Substitutions in a minibinder against a bacterial DUF4240 domain-containing protein

The target was a bacterial DUF4240 domain-containing protein: MTTDAPTALLPTAADEARFWALIESAWAGLGPEPAAIRLALLHRTPETGEESLYALDPWLEPFLERLRAASAGLSAQDLTDLDRVLERKLFDIDRQDIHEFTDGSDDGFLYARGFIVAAGREFYQAVQARPELAIMDAECEAMCYLFSHLHRERFGAHPRTGSGISRETCSNRAGWPS

The starting binder was: SEIEELDALLAELQAEYFVVKKELREAIKEREDPAVIRALREALREVAAEIISTYADKDRAEEEEEEEEEEEQ

Modelled complex:
Amino acid sequence: MTTDAPTALLPTAADEARFWALIESAWAGLGPEPAAIRLALLHRTPETGEESLYALDPWLEPFLERLRAASAGLSAQDLTDLDRVLERKLFDIDRQDIHEFTDGSDDGFLYARGFIVAAGREFYQAVQARPELAIMDAECEAMCYLFSHLHRERFGAHPRTGSGISRETCSNRAGWPS
Amino acid sequence: SEIEELDALLAELQAEYFVVKKELREAIKEREDPAVIRALREALREVAAEIISTYADKDRAEEEEEEEEEEEQ
Repeated sequence: MTTDAPTALLPTAADEARFWALIESAWAGLGPEPAAIRLALLHRTPETGEESLYALDPWLEPFLERLRAASAGLSAQDLTDLDRVLERKLFDIDRQDIHEFTDGSDDGFLYARGFIVAAGREFYQAVQARPELAIMDAECEAMCYLFSHLHRERFGAHPRTGSGISRETCSNRAGWPS
Repeated sequence: SEIEELDALLAELQAEYFVVKKELREAIKEREDPAVIRALREALREVAAEIISTYADKDRAEEEEEEEEEEEQ
């Protein structure tokens, strides 16, 4: 990582673990159907039918409802710490090679990265290793801002994560060589 | 059977979801009227709700089958 922002805060390993545990808990509460779909997306092949690529989409709103509910009792500091994780996860997959398998617009790619995060840690890591697993038109805008919006709603202000990074497409300069 | 009928309905709804999703993508790409894009987003949301409701119906039907099998023993 660059040292251009020496006071920039990084997510802790404990906060990252908590972040993924919240996501997994929200999915687990929806039963076996979305679990099976997430596993199928992770292990899909070029032979996988196009219809199955969007099988998770209907479950995103119920998932977000459960994630919001699980987060309702968190303190302002907890939400800030989780938003710092979310910022980093979106930043780390802001990459041209992943972008090529998604919608070409700046907002579309941000929302595609939201979907990759929402689908869980295993899918997120798989896309990092194999960009072709990213799914065109699979988007989750709400995931991109979930903890920031909760913090604003409950405490009247945006969280100050101190991260020094941005969620915006192309903000991760290392991911866009040219 | 009821479960077979619900599975067939799920397959139809998933196919409808895919079609509406592709229509929405094309409308956004072509910068169609915001009202058209909004209507497609609403249609997509409605199909998603039907899919979720149909899975709930299937879960109920499967529970009823399990209860009937237990009673027959």

All structures and effects on binding described here were computed, and none was tested experimentally.

The first candidate, K22E+D59E, underperformed the starting binder in silico. On binder helix 1, E22 made a hydrogen bond to target Y54 but put a negative charge beside target E50 and D137, and binder K21 lost its contacts with D137. That repulsion may have outweighed any relief on helix 2, where E59, unlike D59, stayed clear of target E33. The starting binder remained the parent sequence.

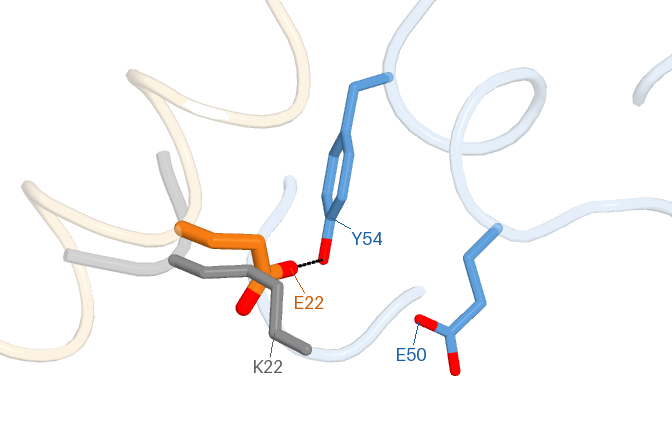
K22E with target E50 and Y54, showing the old side chain in gray, the new one in orange and target residues in blue. Each close-up shows one of several predicted models, with close polar atoms joined by dashes; only those that persist from model to model count as bonds in the text.

A15K+A48L underperformed the parent sequence by a wide margin. K15 on helix 1 rested against target E51, which alanine had only grazed, and L48 on helix 2 reached target D57 as well as P58. However, binder Y17 came away from target P58, and binder I52 from target W59, suggesting that the added bulk displaced existing packing.

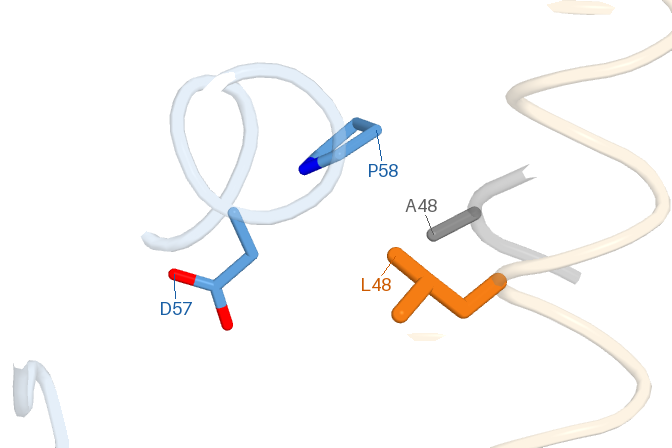
A48L beside target D57 and P58.

With R25M+Y55R, the candidate greatly underperformed, and no reliable binding pose emerged. In the parent sequence, R25 formed a salt bridge with target D137, while Y55 lay against target E33 and W59. Methionine cannot pair charges and arginine is far more polar than tyrosine, so either substitution could have been costly.

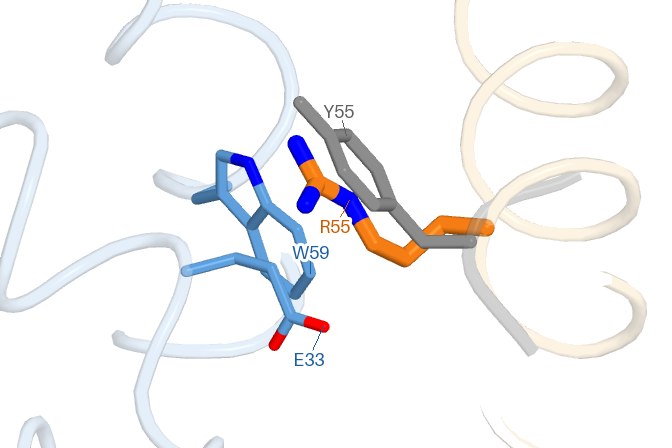
Y55R superimposed on the parent pose, with target E33 and W59.

Y17K+A48E also underperformed heavily in silico, leaving the binder's placement uncertain. Binder Y17 had covered target Y54, D57 and P58, and binder A48 had touched the same proline. Charged side chains probably suited that nonpolar ring poorly, especially a glutamate near the acidic target D57.

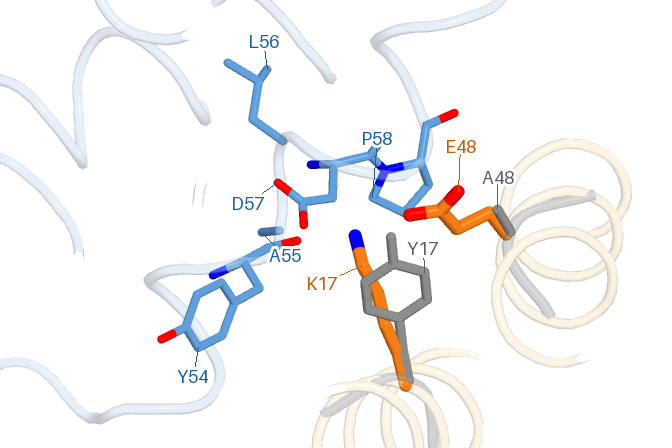
Y17K+A48E overlaid on the parent pose, near target Y54, D57 and P58.

A15S+I52V outperformed the parent sequence in silico. Where alanine had scarcely reached target E51, S15 formed a hydrogen bond with it. On helix 2, the smaller V52 kept isoleucine's contacts with target P58 and W59. The new hydrogen bond was a plausible source of the gain, although the substitutions were not tested separately. Both were carried forward.

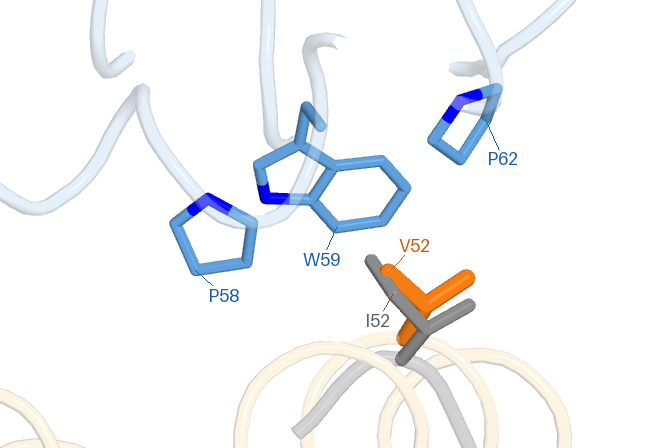
I52V with target P58, W59 and P62.

K21F+Y55V outperformed the new parent sequence. F21 on helix 1 gave up lysine's salt bridge to target D57 and its hydrogen bond to the backbone of target D137, instead laying a ring against both residues and target Y54. V55 retained tyrosine's contacts with target E33 and W59. Elsewhere, binder K22 gained salt bridges to target E50 and D137, and binder R25 gained one to target E139, although binder V52 left target P58. A nonpolar center with charge pairs beside it may have fitted this surface better. This candidate became the parent sequence.

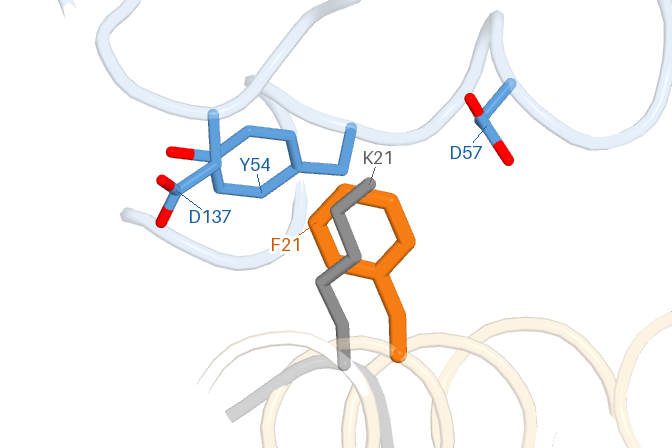
K21F among target Y54, D57 and D137.

Q14A+F18Y, both on helix 1, underperformed by a large margin. Q14 had only brushed target E33, and A14 made similarly faint contact with target P58 and W59, but the binder shifted. Y18 kept only target E51 from phenylalanine's contacts with E50, E51 and Y54, and binder S15 and Y17 lost their hydrogen bonds to target E51 and D57. This pair alone could not show which substitution moved the binder.

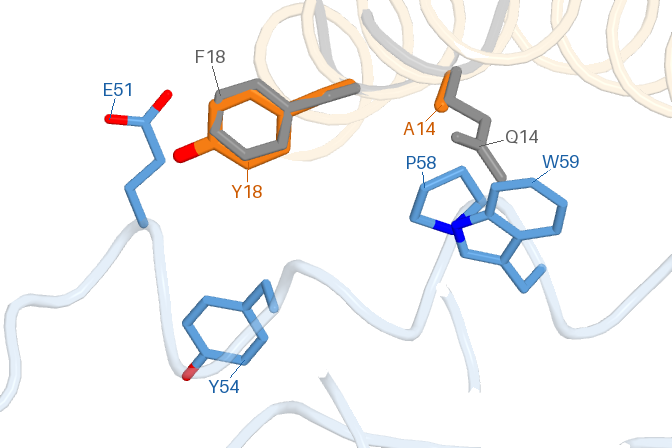
Q14A+F18Y with target E51, Y54, P58 and W59, the parent binder overlaid on the candidate's pose.

The candidate carrying E12Q+Q14Y strongly underperformed in silico. Binder position 12 had no consistent contact before or after. Y14, however, lay against target L39, A40 and H43 in a different binding pose, so the large ring may have favored another patch at the expense of the original interface.

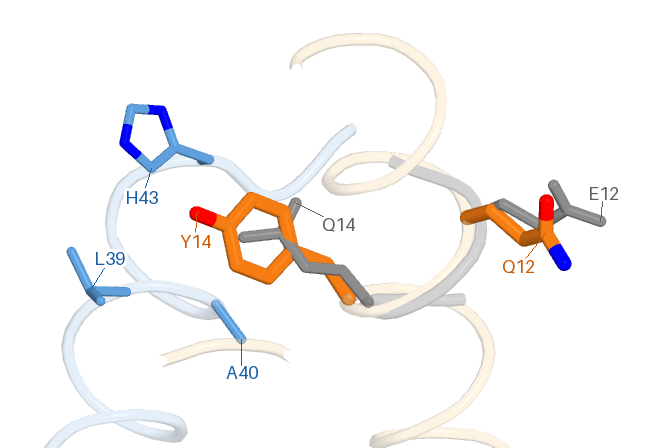
E12Q+Q14Y with target L39, A40 and H43, the parent binder overlaid on the candidate's pose.

Y17L+A48H underperformed severely, and the binder could not be placed with confidence. Leucine lacked the hydroxyl available to Y17 for hydrogen bonding with target D57, while histidine introduced a bulky polar ring where A48 had met target P58. Either could have disturbed the fit around that proline.

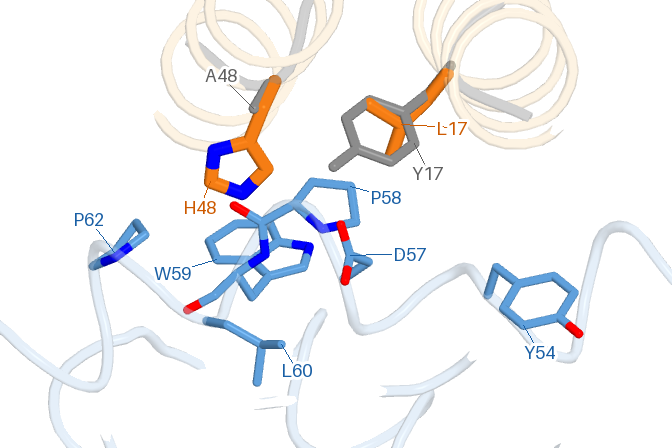
Y17L+A48H superimposed on the parent pose, near target D57, P58 and W59.

F21Y+R25K greatly underperformed the parent sequence and gave no dependable pose. Both substitutions were conservative, and the contacts did not readily explain so large a loss. The added hydroxyl may have fitted poorly where F21 met target Y54, D57 and D137, or the shorter lysine may have missed arginine's salt bridge to target E139.

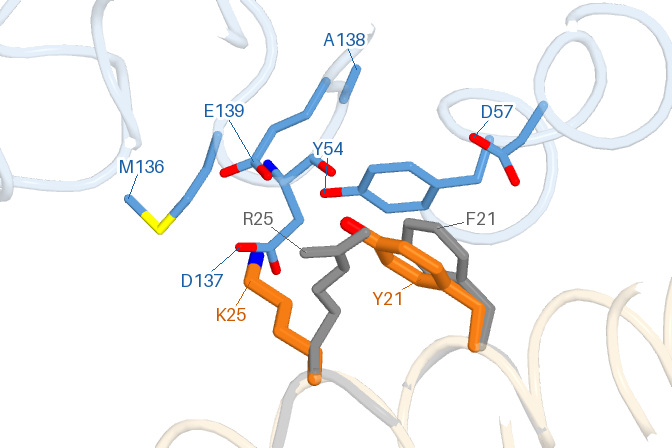
F21Y+R25K placed on the parent pose, with target Y54, D57, D137 and E139.

Combining K22R+I51W produced a candidate that underperformed sharply, with its position on the target unresolved. Arginine kept the charge that K22 had paired with target E50 and D137, though in a different shape. Tryptophan was perhaps too large for the space that I51, on helix 2, had occupied against target P58 and W59.

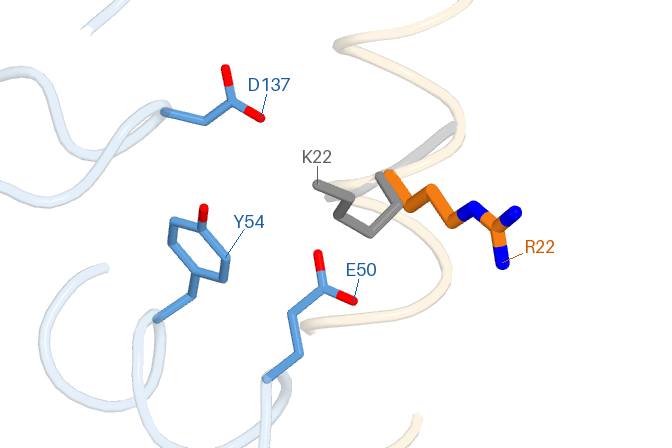
K22R overlaid on the parent pose, with target E50, Y54 and D137.

Q14R+F18W underperformed by a wide margin in silico. R14 gained a salt bridge to target E33, and W18 still touched target E50, E51 and Y54. Yet the binder moved, breaking the hydrogen bond from its S15 and the salt bridges from its K22. The new charge pair apparently did not make up for them.

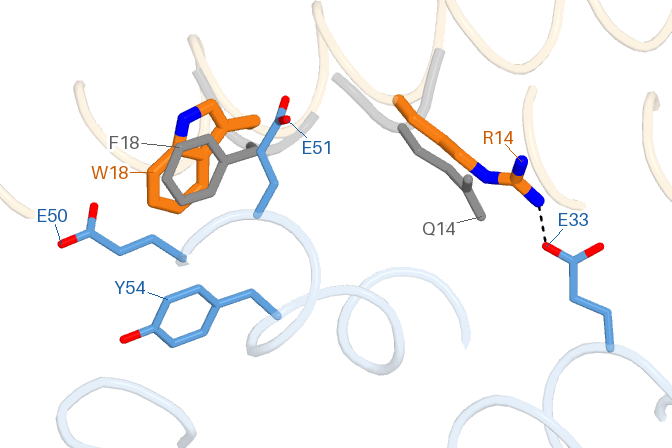
Q14R+F18W with target E33, E50, E51 and Y54.

With F18V+V52I, the candidate underperformed heavily and had no trustworthy pose. Valine removed the ring that had spanned target E50, E51 and Y54, while I52 restored the starting residue beside target W59. Because isoleucine had been compatible with a defined pose earlier, the missing ring seemed the likelier cause.

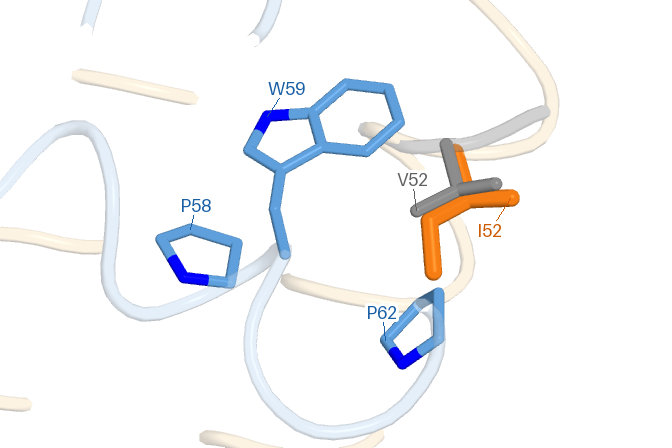
V52I superimposed on the parent pose, with target P58, W59 and P62.

F18Y+E72G roughly matched the parent sequence in silico and was not carried forward. Y18 preserved phenylalanine's contacts with target E50, E51 and Y54, and binder position 72, at the end of helix 2, had no lasting contact in either form. Tyrosine therefore appeared tolerable at position 18, which pointed to Q14A, alone or in combination, as the problem in Q14A+F18Y.

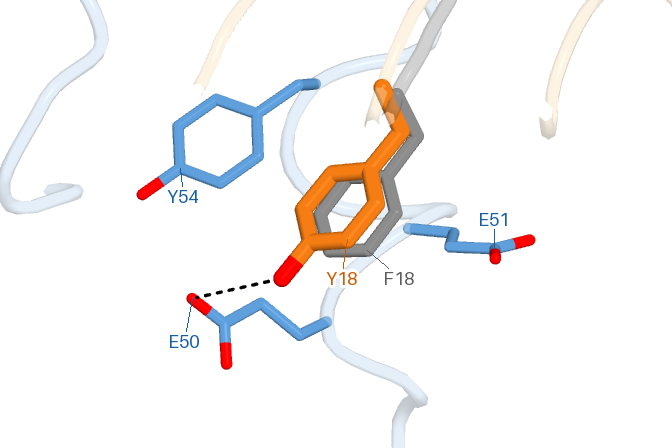
F18Y beside target E50, E51 and Y54.

F18H+K22H greatly underperformed, and the complex could not be modeled reliably. Histidine is smaller and more polar than the phenylalanine that had rested on target Y54. It is also mostly uncharged at neutral pH, so it probably could not replace the salt bridges from K22 to target E50 and D137.

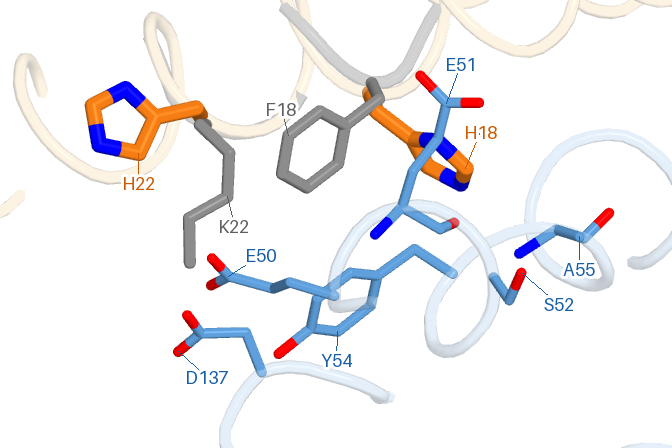
F18H+K22H placed on the parent pose, near target E50, E51, Y54 and D137.

Q14M+I51L strongly underperformed the parent sequence. M14 settled against target P58 and W59, while L51 kept P58 but lost isoleucine's contact with W59. The binder shifted, and despite new contacts from its R25 and A48, it lost the S15 hydrogen bond and the contacts of F18 with target E50 and F21 with target D137. Methionine may have competed for the surface that helix 2 had covered.

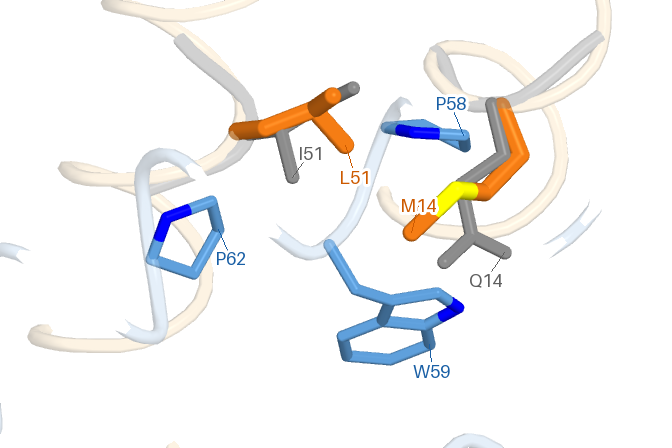
Q14M+I51L with target P58, W59 and P62, the parent binder overlaid on the candidate's pose.

The best design overall was A15S+K21F+I52V+Y55V, which outperformed the starting binder in silico and had a confidently predicted interface. Its sequence was: SEIEELDALLAELQSEYFVVFKELREAIKEREDPAVIRALREALREVAAEIVSTVADKDRAEEEEEEEEEEEQ

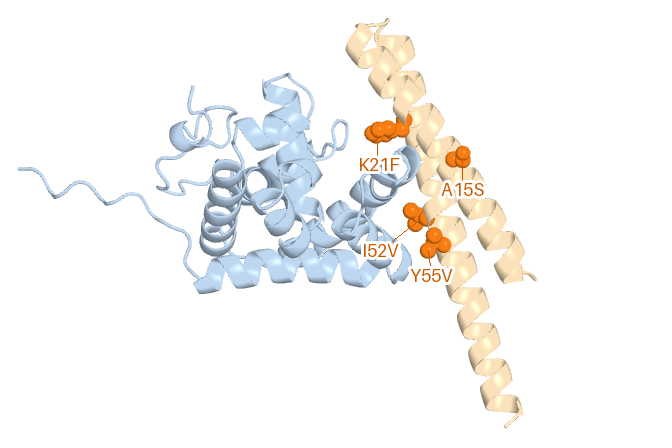
The final complex, with the target in pale blue, the binder in pale orange and side chains that differ from the start as orange spheres.

Taken together, the predictions favored a binder that covered target Y54, P58 and W59 and offered polar partners to the surrounding acidic residues. On helix 1, that meant aromatic side chains: Y17 against target D57 and P58, phenylalanine or tyrosine at 18 against target E50, E51 and Y54, and F21 against target Y54, D57 and D137. Around them, the favored design had a small hydrogen bond donor, S15, for target E51, and the positive K22, R25 and K29 for target E50, D137 and E139. On helix 2, it used the compact nonpolar A48, I51, V52 and V55 to cover target P58 and W59.

Because substitutions came in pairs, individual liabilities remained inferences. The predictions argued against removing the positive charge at binder position 22 or 25, losing the ring at 17 or 18, and adding bulk or charge to the helix 2 contact face. Even the conservative F21Y+R25K was disfavored. They also supported keeping binder Q14 despite its slight contact, since every candidate that replaced it moved on the target and greatly underperformed in silico.